The starting design was a 93-residue minibinder directed at a DUF493 domain-containing protein from Desulfuromonas sp.

Target sequence: MTDSAVPEIEFPCDYTFKAFGPGNAGDAFRLAVKEAVNRSANCPDDAIRVRLSSGGKYSCVSALTHLTSKEQLYTIYRNLKSIDGLVYLL

Starting design: SLEELVDLAVDLLEMVFPASGNLERAKREALRLAKKRGYSPELVERVFTKFGRLFGEDGKPRIPFSKDELKKFSESELRFLLFLAREIERRNQ

This is the structural model for those sequences.
Amino acid sequence: MTDSAVPEIEFPCDYTFKAFGPGNAGDAFRLAVKEAVNRSANCPDDAIRVRLSSGGKYSCVSALTHLTSKEQLYTIYRNLKSIDGLVYLL
Amino acid sequence: SLEELVDLAVDLLEMVFPASGNLERAKREALRLAKKRGYSPELVERVFTKFGRLFGEDGKPRIPFSKDELKKFSESELRFLLFLAREIERRNQ
Repeated sequence: MTDSAVPEIEFPCDYTFKAFGPGNAGDAFRLAVKEAVNRSANCPDDAIRVRLSSGGKYSCVSALTHLTSKEQLYTIYRNLKSIDGLVYLL
Repeated sequence: SLEELVDLAVDLLEMVFPASGNLERAKREALRLAKKRGYSPELVERVFTKFGRLFGEDGKPRIPFSKDELKKFSESELRFLLFLAREIERRNQ
């Protein structure tokens, strides 16, 4: 199943990508998310938030990204899905 | 493993259903999605009955979500709940 784009997104828009990865990898997962998003967008460090789970098992990286097209959205999802160590993509 | 899935679910569901969340609205969204996508509404009802046990009488989530309650889901039920949560989160962007 293609991960659904929300059918009523109007572009351009601000969209937050959220990805869960391992909590014990230091900064590596955040950097991987940043790289994956920035292949086709411009998401600076101050638009990226990291939250460690209460038990420390996962990190959730949120990347607020300005999107101009549906193709950009799908490209970023594909890039995020390719990250080694990805646990879950929201 | 179910244990790993439960650990993920605690964090993921908290992100989608913050303290301001509402169980009844989430269930309506899930039923609408089930009708549109052809998922079983009976499965949605069963999953949300179990999920409702993690909410208070005011319909607001008891954060952090209880791992003991989440362990009462089958693996397939929990994966379906996480799928629904993702779809709802994406619609709310």

Two binder helices lay against the target's strands and neighboring loops. On helix 1, Leu8, Leu12 and Met15 covered a largely hydrophobic patch that included target Phe20, Tyr58 and Tyr88. On helix 5, Glu89 formed a salt bridge with target Lys18, and Arg90 reached the target's C-terminal Leu90. All structures here were modeled, so every effect on binding is a prediction rather than a measurement. Each trial was compared with the parent, the best design up to that point.

## Trial 1: L8S

Our calculations indicated that L8S strongly disfavored complex formation. Leu8 had rested against target Phe20, Tyr58, Val87 and Tyr88, whereas the serine variant could not be placed reliably. A small polar side chain probably left this hydrophobic cluster unfilled.

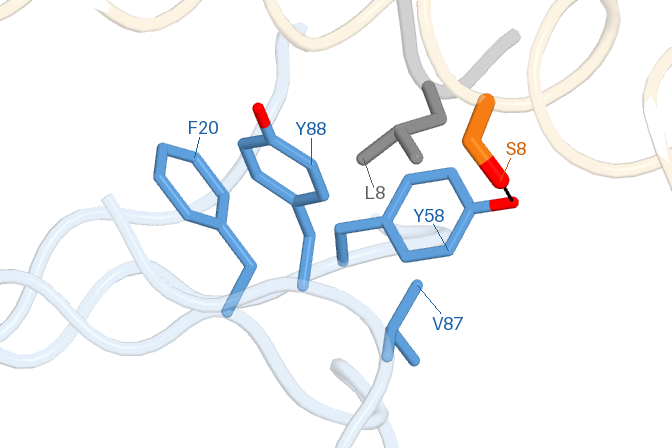
L8S beside target Phe20, Tyr58, Val87 and Tyr88, with the old side chain gray, the new one orange and target residues blue. In every panel, a dashed line is a polar contact in that particular model; the text counts only contacts that most of the models share.

## Trial 2: L12S

Introduced into the parent, L12S produced a large loss in predicted binding. Leu12 had contacted target Phe20, Tyr88 and Leu90, and with serine no dependable arrangement emerged. A hydroxyl group was presumably a poor partner for these nonpolar surfaces.

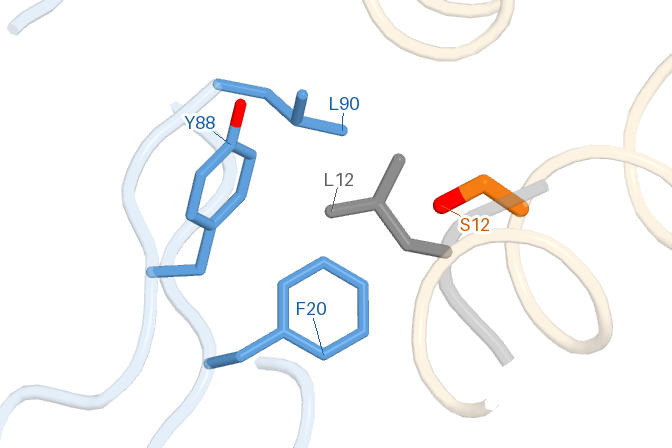
L12S with target Phe20, Tyr88 and Leu90.

## Trial 3: F83Y

With F83Y installed, the design was predicted to be an equivalent binder. Either ring lay against target Met1, so the added hydroxyl seemed to matter little. Binder Asp11 gained contact with target Tyr58, but the parent stayed.

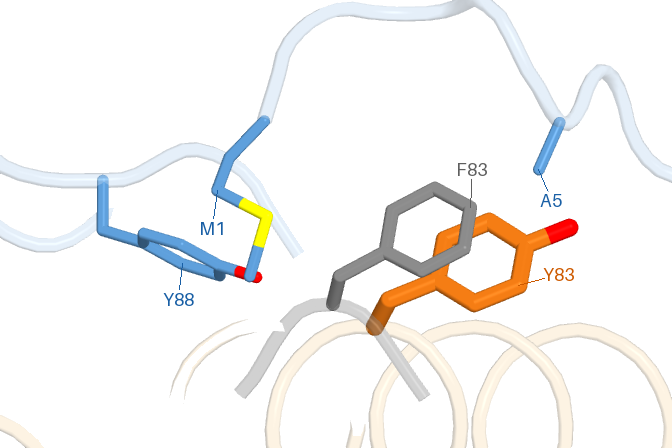
F83Y near target Met1, Ala5 and Tyr88.

## Trial 4: R90Q

Upon R90Q, the modeled complex formed far less readily. Binder Arg90 had lain against target Tyr77 and Leu90, hydrogen bonding to the former and to the backbone of the latter. The variant's placement was uncertain; glutamine probably lacked the reach or charge that suited the target's C-terminus.

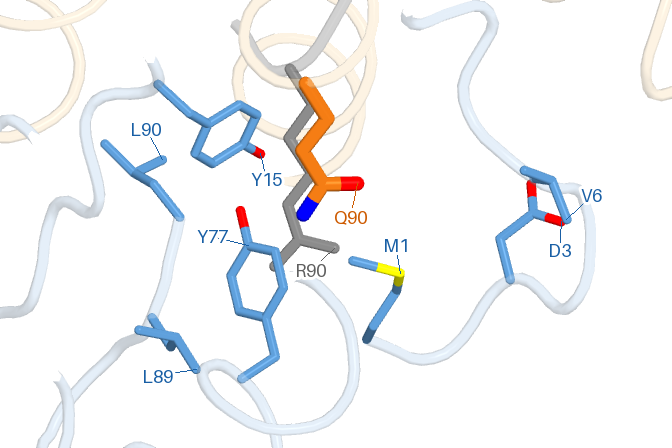
R90Q with target Tyr15, Tyr77, Leu89 and Leu90.

## Trial 5: L8M

The calculations indicated that L8M disfavored complex formation. Methionine kept target Tyr58, Val87 and Tyr88 but lost Phe20. The binder shifted, gaining some contacts while others, including Leu12 with target Leu90, lapsed. Shape apparently mattered here as well as hydrophobicity.

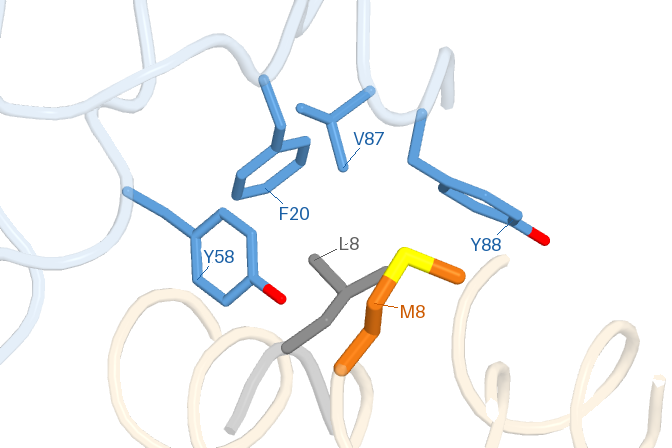
L8M among target Phe20, Tyr58, Val87 and Tyr88.

## Trial 6: L12V

In the parent, L12V produced a large gain in predicted binding. Valine retained target Phe20 and Tyr88 and gave up Leu90, which binder Val16 now touched. Binder Met15 reached target Arg51 and Leu82 settled against Tyr88, although Leu8 left Phe20. A smaller side chain that, unlike serine, remained nonpolar may have let the helices seat better. This variant became the parent.

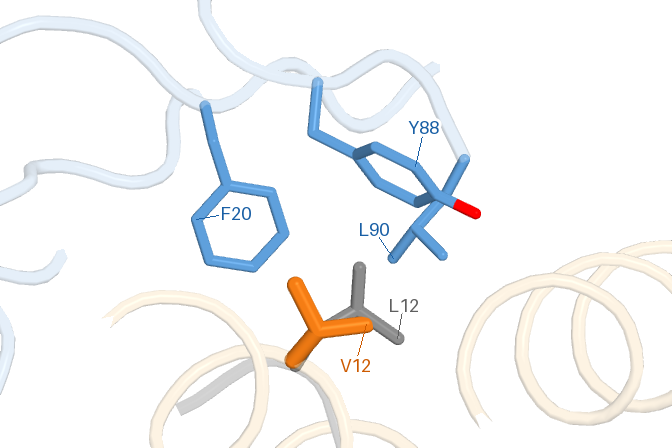
L12V with target Phe20, Tyr88 and Leu90.

## Trial 7: L82V

Carrying L82V, the design was expected to be an inferior binder. Valine still touched target Tyr88, but Leu82's backbone hydrogen bond to it disappeared, and helix 1 lost contacts with target Tyr58, Tyr88 and Leu90. Branching close to the backbone may have disturbed how both helices sat.

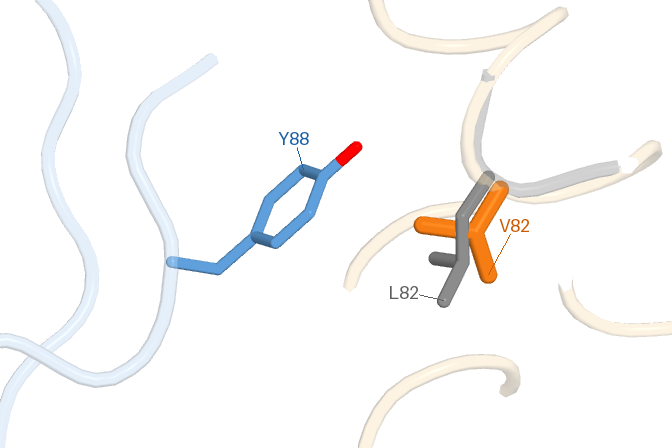
L82V beside target Tyr88.

## Trial 8: M15Q

Upon M15Q, the modeled complex formed about as readily. Glutamine kept methionine's contacts with target Phe20 and Cys60 but not Arg51. Elsewhere, Val12 reached target Leu90 and binder Lys36 paired with target Glu8. The site appeared to accept a polar group of similar length, and the parent was unchanged.

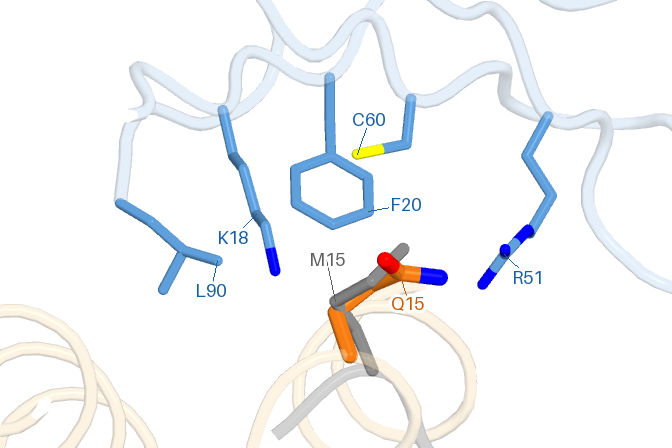
M15Q near target Lys18, Phe20, Arg51 and Cys60.

## Trial 9: M15L/L82E/E87Q

We calculated that M15L/L82E/E87Q strongly disfavored complex formation. In the parent, Met15 touched target Phe20, Arg51 and Cys60, Leu82 met Tyr88, and Glu87 met Ala5. The variant found no trustworthy position. A charge beside target Tyr88 was one plausible cause, but the replacements could not be separated.

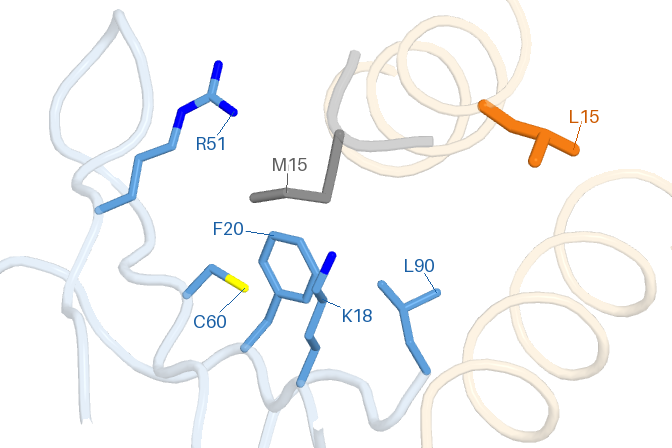
M15L, laid onto the parent's pose, near target Phe20, Arg51 and Cys60.

## Trial 10: L8K/K36E/L82R

Introduced together, L8K/K36E/L82R produced a large loss in predicted binding. Leu8 and Leu82 had both leaned on target Tyr88, while Lys36 had no consistent partner. No reliable complex was obtained. Burying positive charges at hydrophobic sites was probably costly, though no single replacement could be blamed.

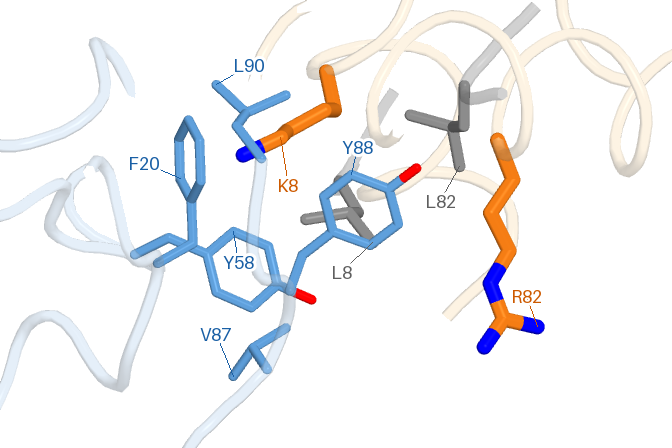
L8K and L82R, laid onto the parent's pose, near target Tyr58, Val87 and Tyr88.

## Trial 11: E89R

With E89R in place, the design was predicted to be a much inferior binder. The salt bridge with target Lys18 gave way to two positive charges close together. Arginine gained a hydrogen bond to the backbone of target Thr16, but binder Leu82 and Arg86 lost interactions with target Tyr88. Repulsion likely outweighed the new bond.

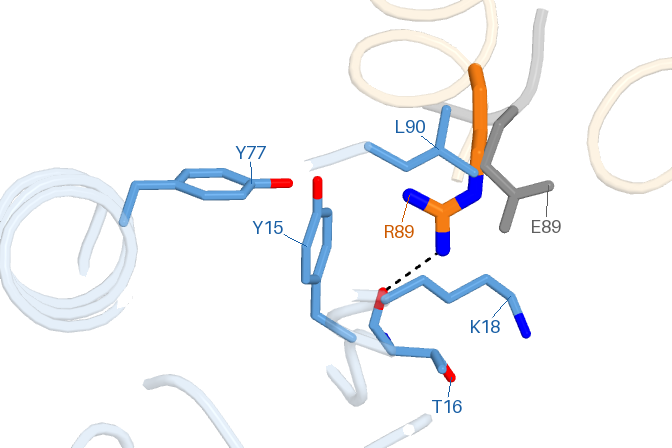
E89R with target Thr16, Lys18 and Leu90.

## Trial 12: E89D

Upon E89D, the complex was computed to form about as readily. The shorter aspartate lost contact with target Leu90 but preserved the salt bridge to Lys18, suggesting that charge mattered more than length. The parent kept Glu89.

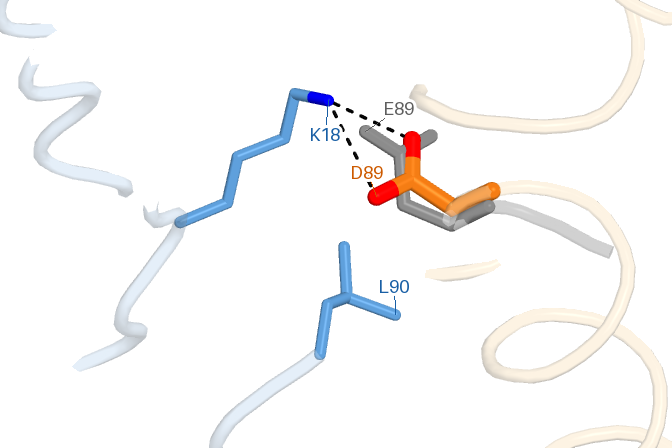
E89D with target Lys18 and Leu90.

## Trial 13: D11E

Our calculations indicated that D11E was neutral toward complex formation. Glutamate still touched target Ser53 and reached Tyr58, but lost aspartate's hydrogen bond to Ser53, while Met15 left target Arg51. These changes may have balanced, and the replacement was not kept.

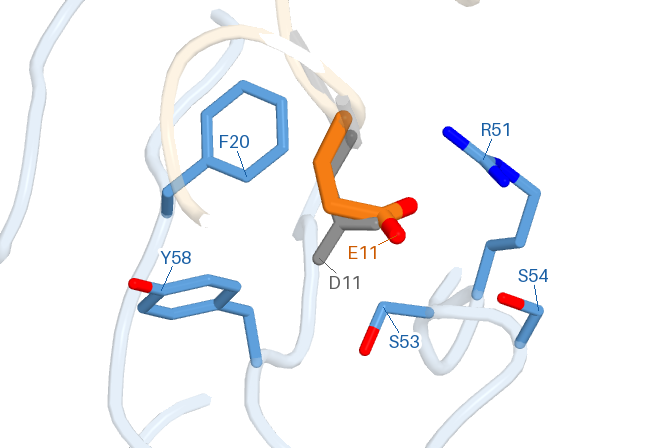
D11E near target Phe20, Ser53 and Tyr58.

## Trial 14: D11A

Placed in the parent, D11A produced a gain in predicted binding. Alanine gave up target Ser53 and nestled against Phe20 and Tyr58. Binder Val12 reached target Leu90, and Glu14 hydrogen bonded to the backbone of target Ser54. A methyl group probably suited the aromatic rings better than either acid had. D11A was carried forward.

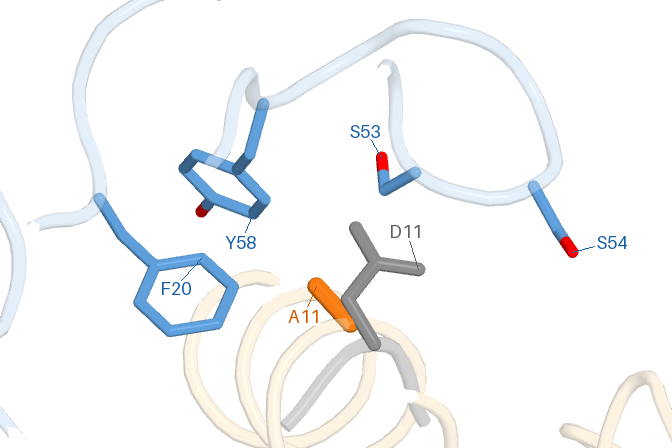
D11A beside target Phe20, Ser53 and Tyr58.

## Trial 15: E14D/M15Q/P18S

With E14D/M15Q/P18S installed, the design was predicted to be a superior binder. Asp14 only grazed target Ser54, losing glutamate's hydrogen bonds. Gln15 kept target Lys18, Phe20 and Cys60, and Ser18 hydrogen bonded to Arg51, where proline had made no lasting contact. Removing proline might also have eased helix 1. M15Q had been neutral in an earlier parent, but no replacement could be credited alone here. All three were carried forward.

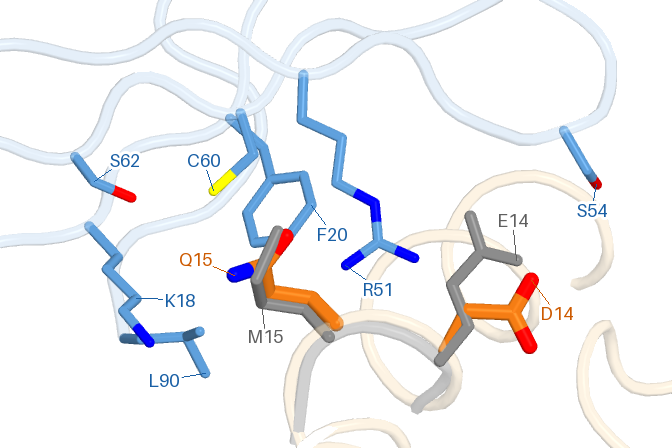
M15Q and E14D near target Lys18, Phe20, Arg51, Ser54 and Cys60.

## Trial 16: L8D/S18I/F83H

Upon L8D/S18I/F83H, the modeled complex formed far less readily. Leu8 had contacted target Tyr58, Val87 and Tyr88, Ser18 had bonded to Arg51, and Phe83 had brushed Tyr88. The variant's position was unresolved. Burying an acid and losing a hydrogen bond could both have contributed.

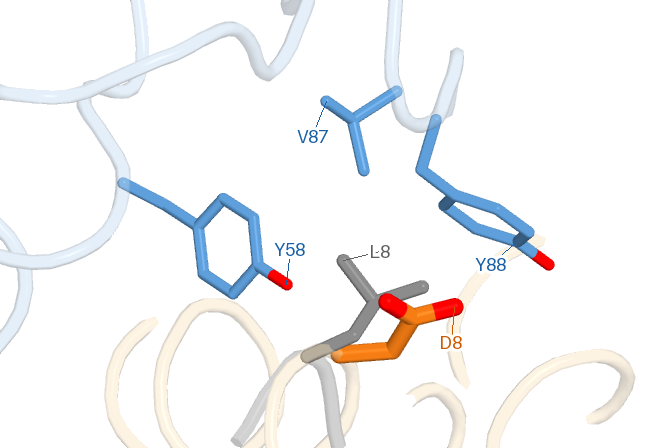
L8D, laid onto the parent's pose, beside target Tyr58, Val87 and Tyr88.

## Trial 17: L31E

By our calculations, L31E was neutral toward complex formation. Neither side chain at this helix 2 position engaged the target consistently, which probably explained the indifference. Leu31 stayed.

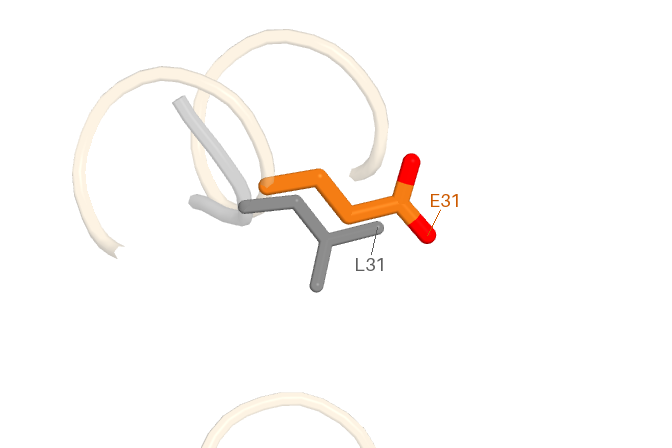
L31E, with no target residue close enough to be drawn.

## Trial 18: E89D

Introduced into the current parent, E89D produced no net change in predicted binding. Aspartate preserved the salt bridge with target Lys18 and, this time, the contact with Leu90. The two acids again appeared interchangeable, and Glu89 was retained.

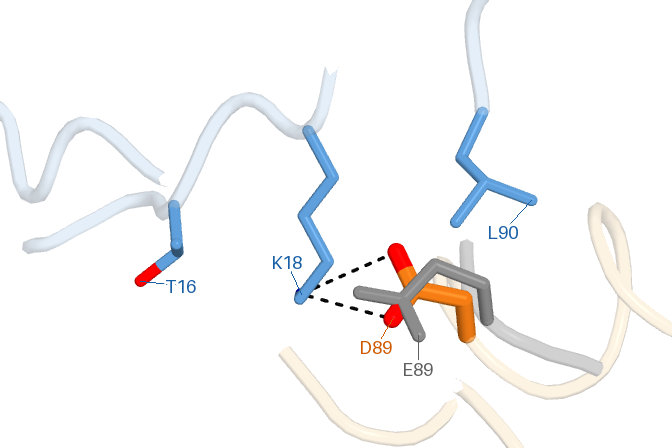
E89D with target Thr16, Lys18 and Leu90.

## The resulting design

The best design came from trial 15 and carried D11A/L12V/E14D/M15Q/P18S. Its interface was modeled with confidence, and its predicted binding was far better than that of the starting design.

Final design: SLEELVDLAVAVLDQVFSASGNLERAKREALRLAKKRGYSPELVERVFTKFGRLFGEDGKPRIPFSKDELKKFSESELRFLLFLAREIERRNQ

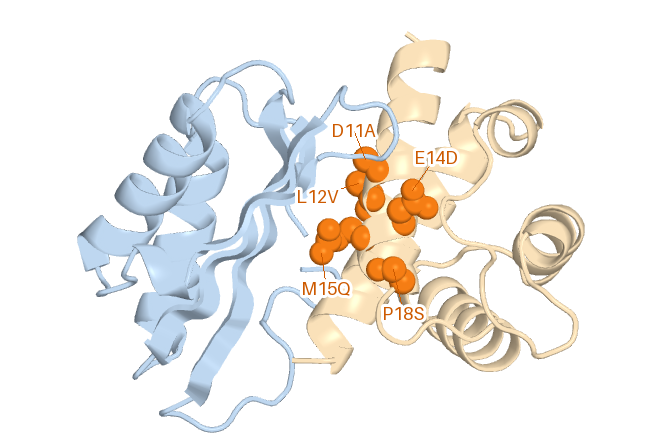
The whole final complex, with the target pale blue, the binder pale orange and side chains that differ from the start as orange spheres.

## What the target wanted

The predictions favored a closely fitted nonpolar face on helix 1 against target Phe20, Tyr58, Val87 and Tyr88: leucine at binder position 8, alanine at 11 and valine at 12. Position 15 accepted methionine or glutamine, and Ser18 offered a hydrogen bond to target Arg51, although its own contribution was not isolated.

On helix 5, they favored leucine at 82 against target Tyr88, either acid at 89 opposite Lys18, and arginine at 90 beside Tyr77 and the C-terminus. They argued against serine at 8 or 12, methionine at 8, valine at 82, glutamine at 90 and a positive charge facing target Lys18. Charges at 8 and 82 also looked unfavorable, though they were tried only in combinations.